# Shaping a minibinder for an Aneurinibacillus flagellar protein

The binder covers a helix and nearby loops on its target, a flagellar protein from Aneurinibacillus. The helix presents a hydrophobic stripe with charged residues at one end, while the loops offer arginine and serine side chains.

Target sequence: MSFDVSNCPRCGRLFRKVRQNVCPSCVKEIDQEYEKVYKFMRKKENRSCNVHDLSEATGVSINQITMFILEGRLSIENNPNMSYPCRSCGGPIRSGSICEKCAGNLKKIASYMKEDEQKRQEEAERRKREQSALYRSGHNE

Starting binder, a helical design of 86 residues: NSHASKAEKELIKFIEGMLKNKEYSEFGELIKEVISEKQVERLTRILEKSPSIKYQKIAEFLKQVLIFFKTGDIELFEKEMLKLFN

Co-folded model of the target and the binder:
């Protein structure tokens, strides 16, 4: 029972975690923010707004709007000027959690890390052979 | 030589960017796909010896990544990250 207590990632308060990842008061605030965003966006005259216009008009943070999109609660498919920040670099994207540039960079880093590990293994193997050769040479003396 | 490799320096730069955005659960999942436990251990040892406060903070992050690799507990990872960086 006491091990079910967690810090709310949004407000930092301790709460008993049952189903939700945020505390009950933050759940209520998020739902209210969603309603504001949804009501604003469903109006025909607001279909061309960007994320900054949406955030300003509703008082909802760009980070929270981004979360609604990533969670699938809010669709931007019919809002051509709507983009949200890449979670890695902050640049504008319309799909996924990180931009193609950051995703590509991460793949390149992973490849370099793999090559780095292989080079370290090869160097360690070479040193073992050199150490073994020196031992055999000194042993035969 | 405890000097970080070119690949390791690029990873450090990426981690810095991710930490600024406070998206800790995504960090755990992304890092798990990029590097092995062995690589995390090596980089942690290099950075924790650095006089740079920035690198020491990244070493603290990597220590939590090691725990996440061993336990698979993303909720604990998020909890510890909140303590470290908030």
């Amino acid at each position: 029972m006491s091990f079910d207590v967690s810090n709310c990632p949004r407000c930092g308060r301790l709460f008993r975690k049952v189903r939700q990842n945020v505390c009950p008061s933050c759940v209520k605030e998020i739902d209210q923010e969603y309603e504001k965003v949804y009501k604003f966006m469903r109006k025909k005259e607001n279909r061309s707004c960007n994320v900054h216009d949406l955030s300003e008009a509703t008082g909802v943070s760009i980070n929270q709007i981004t979360m609604f999109i990533l969670e699938g609660r809010l669709s931007i498919e019919n809002n051509p000027n709507m983009s949200y920040p890449c979670r890695s670099c902050g640049g504008p994207i319309r799909s996924g959690s990180i931009c193609e540039k950051c995703a590509g960079n991460l793949k390149k880093i992973a490849s370099y890390m793999k090559e780095d590990e292989q080079k370290r293994q090869e160097e360690a193997e070479r040193r073992k052979r050199e150490q073994s050769a020196l031992y055999r040479s000194g042993h035969n003396e | 030589n405890s000097h970080a490799s070119k690949a390791e320096k690029e990873l450090i730069k990426f981690i810095e960017g991710m930490l600024k955005n406070k998206e800790y659960s995504e960090f755990g999942e992304l890092i798990k796909e990029v590097i092995s436990e062995k690589q995390v251990e090596r980089l942690t040892r290099i950075l924790e010896k650095s006089p740079s406060i920035k690198y020491q903070k990244i070493a603290e992050f990597l220590k939590q990544v090691l725990i996440f690799f061993k336990t698979g507990d993303i909720e604990l990872f998020e909890k510890e990250m909140l303590k470290l960086f908030n």

All structures and outcomes here are computed rather than measured, so real binding may differ. Each round mutates the best design so far, called the parent, and is judged against it.

## Round 1

What does L30V do in the binder's second helix?

Result: Predicted binding is weaker. Binder Leu30 rests against target Leu106, and with valine the complex has no reliable pose. The shorter side chain may fail to reach its partner.

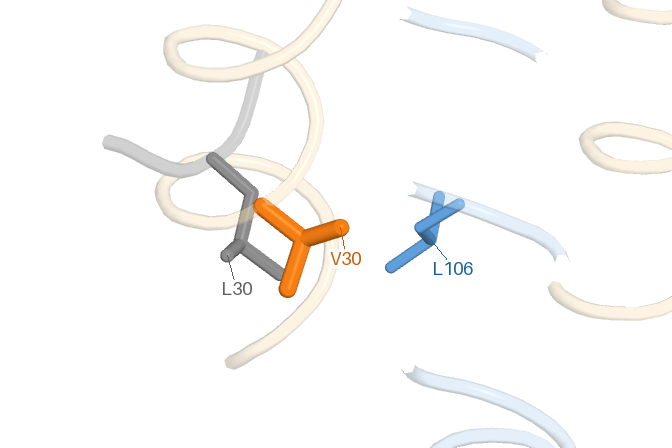
L30V beside target Leu106, with the old side chain gray, the new one orange and target residues blue. Throughout, dashed lines are the polar contacts of just the one model drawn; the text counts only contacts that most of the models share.

## Round 2

How does M18E/N21T/E26Q/I35N fare?

Result: It is expected to be a far weaker binder. In the parent, Met18, Asn21 and Glu26 engage the target's Arg87–Ser88 loop, and Ile35 meets target Met113. The variant cannot be placed with confidence. Losing hydrophobic side chains and a salt bridge may contribute, but no single mutation can be blamed.

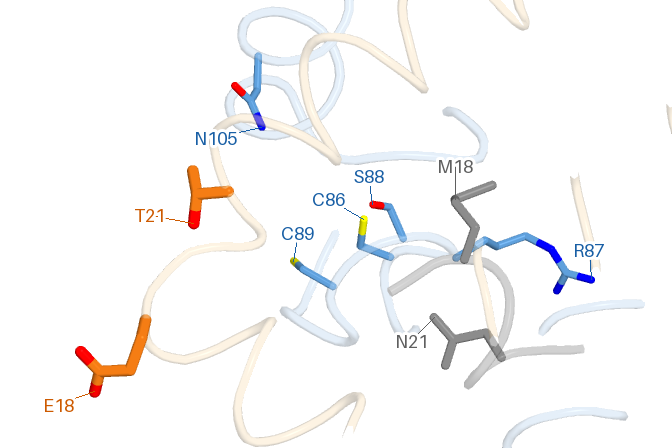
N21T and M18E, laid onto the parent's pose, near target Arg87 and Ser88.

## Round 3

What follows from E8M/N21W/E23W/R42E?

Result: The set is computed to be unfavorable, and its pose is uncertain. R42E could relieve repulsion from target Arg120. However, the other mutations remove binder Glu8's salt bridge to that arginine, Glu23's salt bridge to target Arg87, and Asn21's hydrogen bonds to the target backbone.

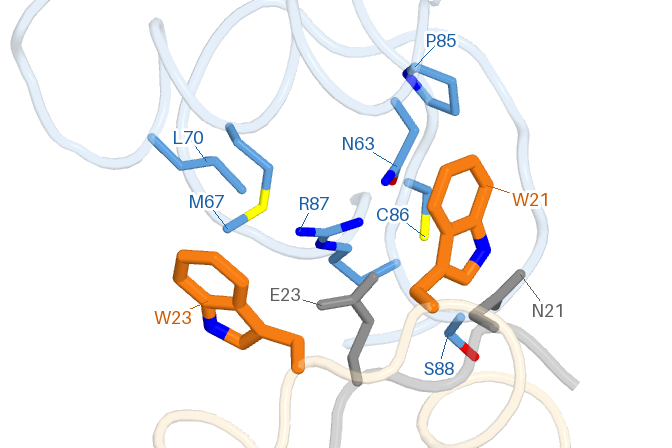
N21W and E23W near target Pro85, Arg87 and Ser88.

## Round 4

What happens with E26L in the second helix?

Result: The design is predicted to bind more tightly and becomes the parent. Binder Glu26 forms a salt bridge with target Arg87 and a hydrogen bond with target Ser97, whereas leucine packs against the arginine. Arginine has a hydrocarbon stem beneath its charged tip, which may explain why a nonpolar partner suits it.

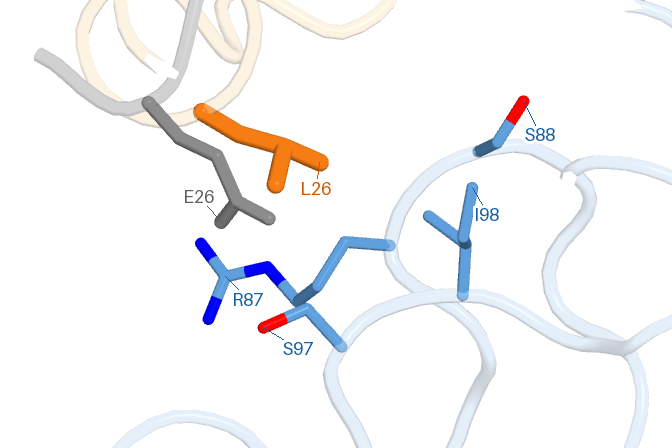
E26L with target Arg87, Ser88, Ser97 and Ile98.

## Round 5

How does the third helix respond to Q39H?

Result: The mutation is predicted to be harmful. Like glutamine, binder His39 touches target Met113 and hydrogen bonds to its backbone. It also adds packing and a hydrogen bond with target Glu117, so the contacts do not explain the decline.

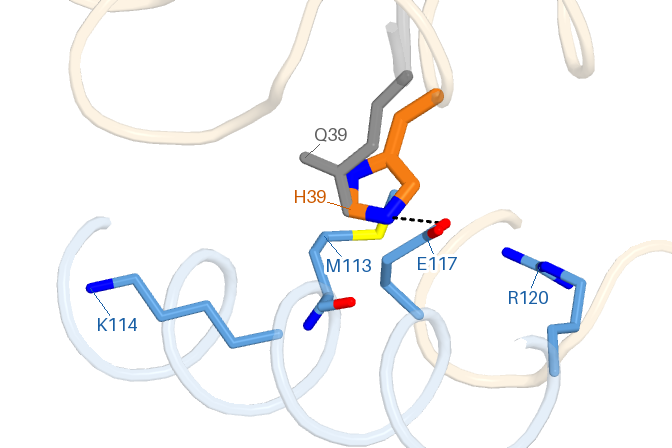
Q39H among target Met113, Lys114, Glu117 and Arg120.

## Round 6

What is the effect of L11F in the first helix?

Result: Predicted binding is stronger, and L11F joins E26L in the parent. Binder Leu11 reaches only target Ile109 at this stage, while phenylalanine spans target Ile109 and Met113. The larger ring probably covers the hydrophobic stripe more fully. Binder Ile31 and Ile35 also gain packing against that helix, though some neighboring contacts are lost.

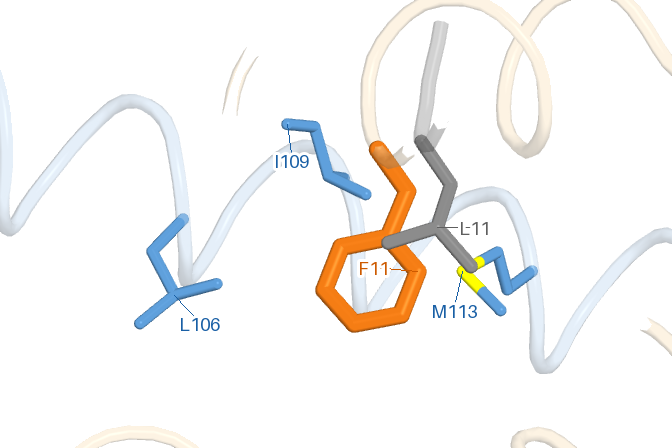
L11F facing target Leu106, Ile109 and Met113.

## Round 7

What does Q39H do now that the binder carries Phe11?

Result: Predicted binding is about the same, and the parent stays. Both side chains touch target Met113 and hydrogen bond to target Glu117. Histidine adds contact with target Lys114, perhaps offset by packing lost at binder Glu8 and Val34. A mutation's effect can depend on its background.

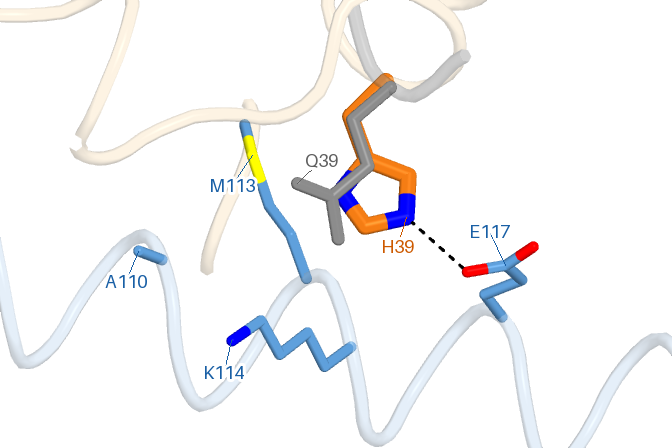
Q39H with target Ala110, Met113, Lys114 and Glu117.

## Round 8

How does E23D fare in the loop after the first helix?

Result: The variant is predicted to bind more weakly. Binder Glu23 both lies against target Arg87 and forms a salt bridge with it. Aspartate, a carbon shorter, keeps only the salt bridge. Packing also drops along the binder's first helix, which may add to the cost.

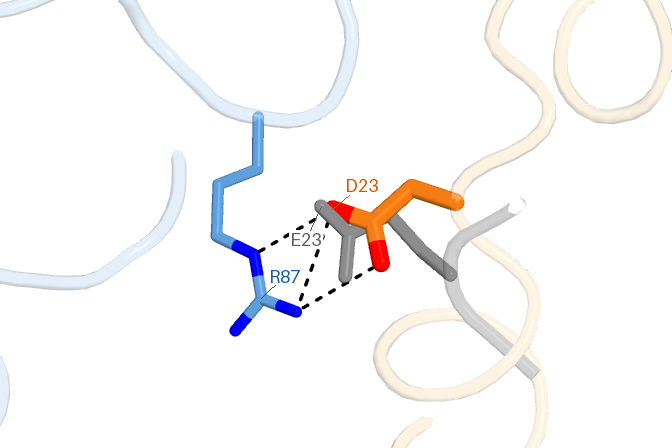
E23D beside target Arg87.

## Round 9

What comes of I35V in the loop after the second helix?

Result: It is computed to be unfavorable. Binder Ile35 touches target Ala110 and Met113, but valine retains only the methionine. Removing a methyl group seems to leave this spot underfilled.

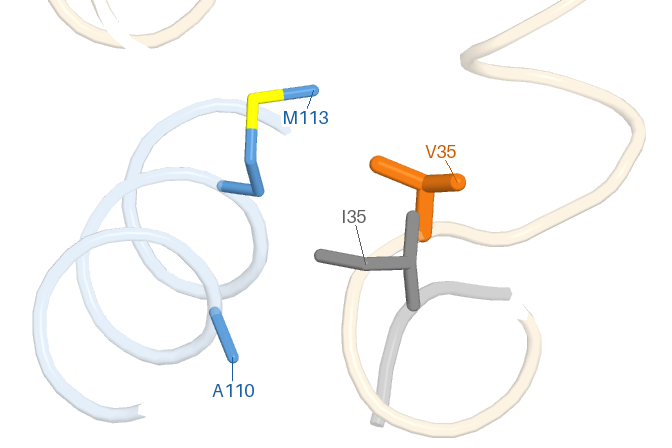
I35V against target Ala110 and Met113.

## Round 10

What does F14A do in the first helix?

Result: Predicted binding is much weaker. Binder Phe14 leans on target Leu106, while alanine only grazes target Ile109. Binder Phe11, Leu26 and Ile31 lose contacts too, suggesting that the ring supports the packing around it.

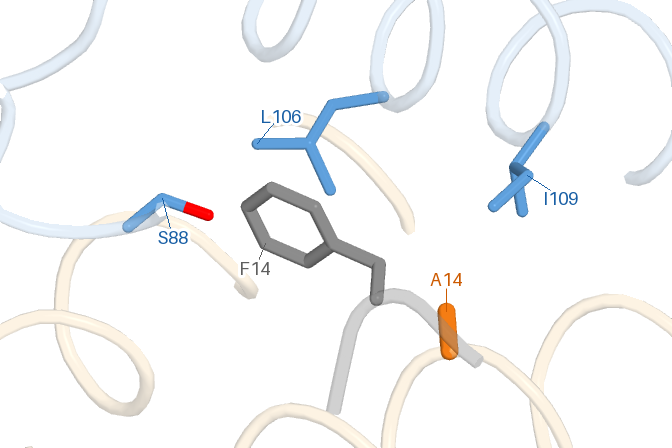
F14A near target Ser88, Leu106 and Ile109.

## Round 11

How does M18K, a turn further along, affect the design?

Result: It is predicted to be very harmful. Binder Met18 packs against target Ser88. Lysine hydrogen bonds to that serine instead, but the pose shifts and the first helix loses contacts with target Ile109 and Met113. The new bonds apparently cannot repay the lost packing.

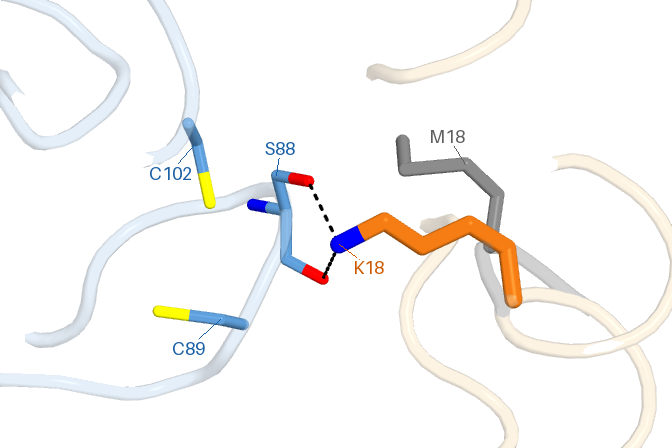
M18K, with the old binder laid onto the new pose, near target Ser88, Cys89 and Cys102.

## Round 12

What happens when I35L swaps one isomer for another?

Result: The variant is expected to be a much weaker binder. Leucine still touches target Ala110 and Met113, but binder Asn21, Ile31 and Val34 lose contacts. Moving the side chain's branch point may disturb how the binder sits.

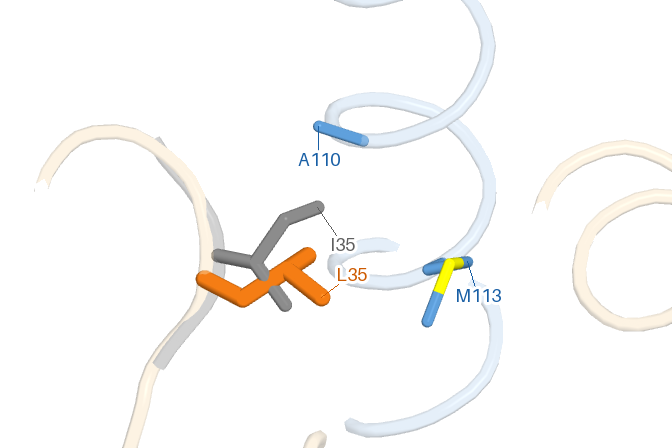
I35L beside target Ala110 and Met113.

## Round 13

What is the effect of M18S?

Result: The design is predicted to bind far more weakly. Serine gives up methionine's contact with target Ser88 and finds no lasting partner. Together with M18K, this suggests that binder position 18 needs both length and nonpolar character.

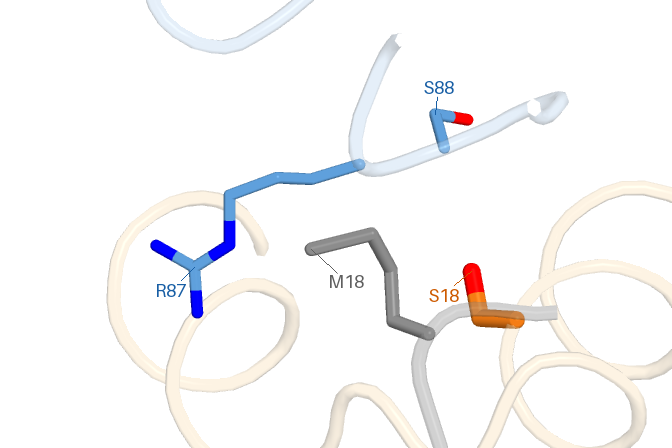
M18S near target Arg87 and Ser88.

## Round 14

How does G17N/L26F/L30T/Q39H compare with the parent?

Result: The combination is computed to be unfavorable. Binder Asn17 brushes target Ser88, Thr30 keeps leucine's contact with target Ile98, and His39 adds target Lys114. Binder Phe26 holds target Arg87 but loses leucine's contact with target Ser97. That loss could matter, although the mutations' effects cannot be separated.

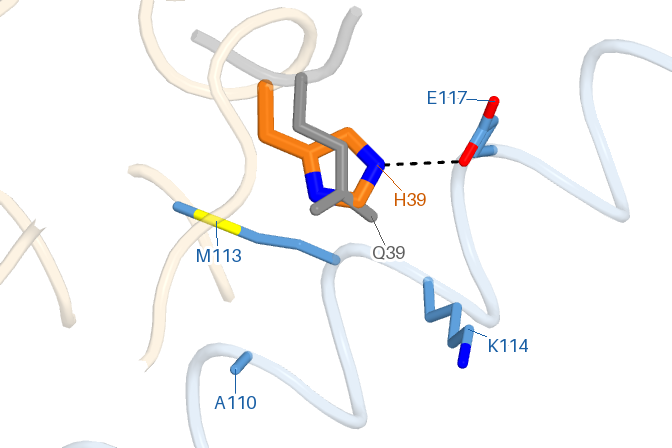
Q39H near target Ala110, Met113, Lys114 and Glu117.

## Round 15

What follows from E23D/G28A/Q39H/K79T?

Result: This variant is predicted to bind more tightly, and all four mutations carry forward. Binder Asp23 keeps the salt bridge to target Arg87, and His39 again adds target Lys114. Binder Thr79 skims target Ser2 and Lys17, while its neighbor Glu78 gains a hydrogen bond to the target's Asn21.

Binder Ala28, like the glycine it replaces, has no steady target contact, but may stabilize its helix. Alone in the same parent, E23D is predicted to be harmful and Q39H harmless, so the credit belongs to the set.

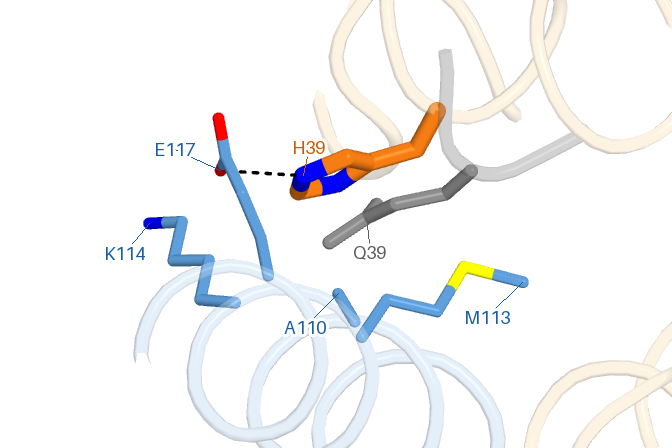
Q39H alongside target Ala110, Met113, Lys114 and Glu117.

## Round 16

What does S5Y/D23W/E75A/K83R do?

Result: Predicted binding is far weaker, with no dependable pose. In the parent, Ser5 hydrogen bonds to target Asp116, Asp23 pairs with target Arg87, Glu75 lightly touches target Lys17 and Arg19, and Lys83 pairs with target Asp4. Bulky rings may fit poorly in place of small polar side chains, but no cause is isolated.

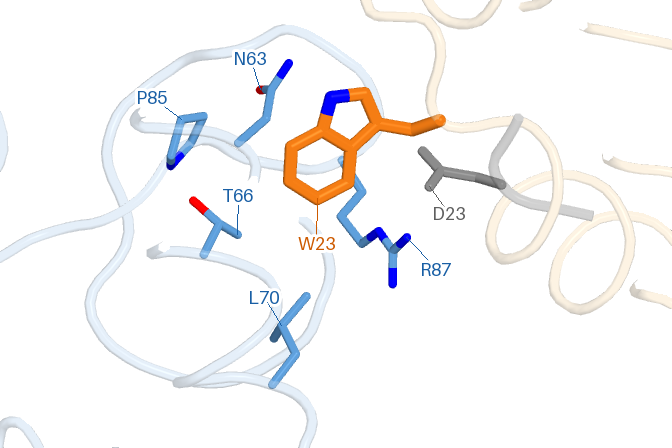
D23W near target Leu70, Pro85 and Arg87.

## Round 17

How does F11L/I31A/K38D/E75K fare?

Result: It is computed to be strongly unfavorable, and the binder's placement is uncertain. Binder Phe11 and Ile31, which both meet target Leu106, shrink. The charge reversals affect binder Lys38, paired with target Glu117, and binder Glu75, near target Lys17 and Arg19. Lost packing and repulsion are both plausible causes.

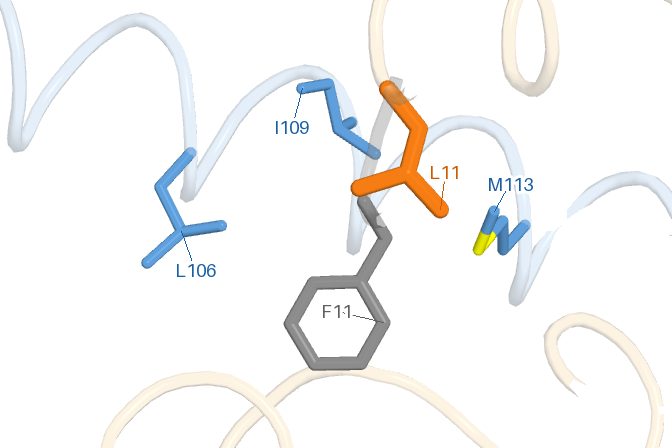
F11L facing target Leu106, Ile109 and Met113.

## Round 18

What does I35L do in the current parent?

Result: Predicted binding is again much weaker. Binder Ile35 now reaches target Leu106, Ala110 and Met113. Leucine misses the first of these, and binder His39 loses its hydrogen bond to target Glu117. With valine also disfavored, both size and branching appear to matter.

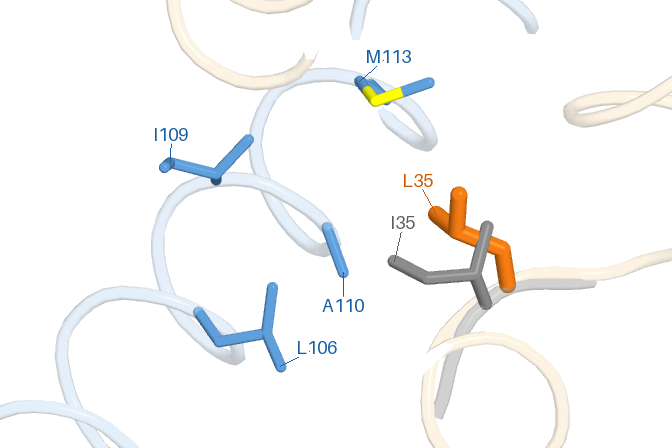
I35L among target Leu106, Ile109, Ala110 and Met113.

## Round 19

What comes of F14I?

Result: The mutation is predicted to be very harmful, and no trustworthy pose emerges. Isoleucine is hydrophobic but, like alanine, probably cannot match the reach and broad face of binder Phe14 against target Leu106.

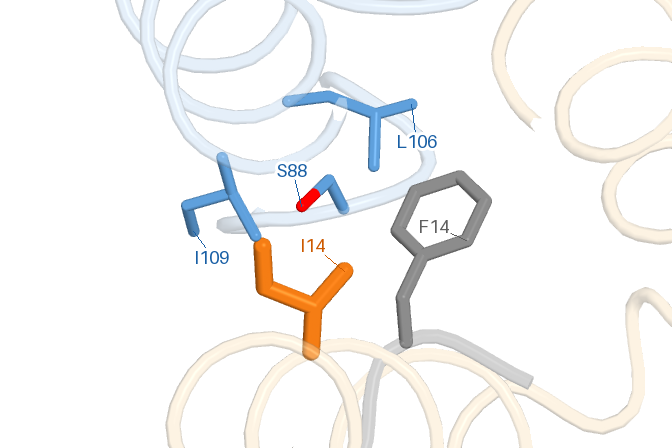
F14I near target Ser88, Leu106 and Ile109.

## What this target wants from a binder

The best design comes from round 15 and carries L11F/E23D/E26L/G28A/Q39H/K79T. It is expected to be a far stronger binder than the starting design, and its interface is modelled with confidence.

Final sequence: NSHASKAEKEFIKFIEGMLKNKDYSLFAELIKEVISEKHVERLTRILEKSPSIKYQKIAEFLKQVLIFFKTGDIELFETEMLKLFN

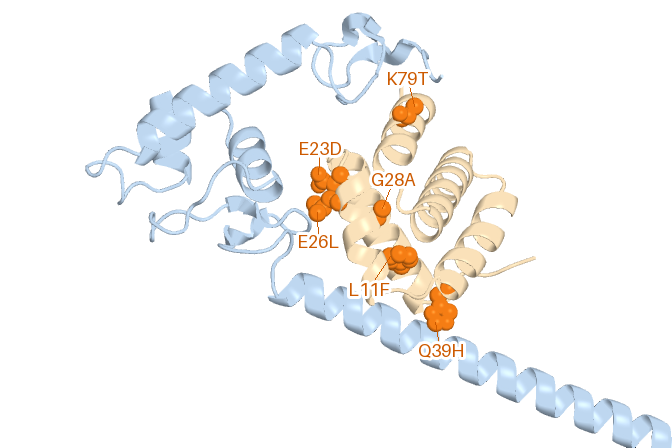
The final complex, with the target pale blue, the binder pale orange and side chains that differ from the start as orange spheres.

The predictions favor closely fitted hydrophobic side chains over target Leu106, Ile109, Ala110 and Met113. That means phenylalanine at binder positions 11 and 14 and isoleucine at 35, supported by Ile31 and Val34. Toward the target's loops, they favor leucine at binder positions 26 and 30. Methionine is preferred to lysine or serine at 18, although its contact with target Ser88 is absent from the final model.

Polar contacts surround this core. Binder Asn21 and Asp23 engage target Arg87, binder Lys38 and His39 engage target Glu117, and binder Ser5 and Lys83 meet target Asp116 and Asp4, respectively. Their individual worth is less certain, since most are changed only in groups.

The predictions disfavor shrinking the core side chains, changing the branching at binder position 35, and combinations that put tryptophan at 23. They also favor preserving the surrounding packing over gaining a hydrogen bond at its expense.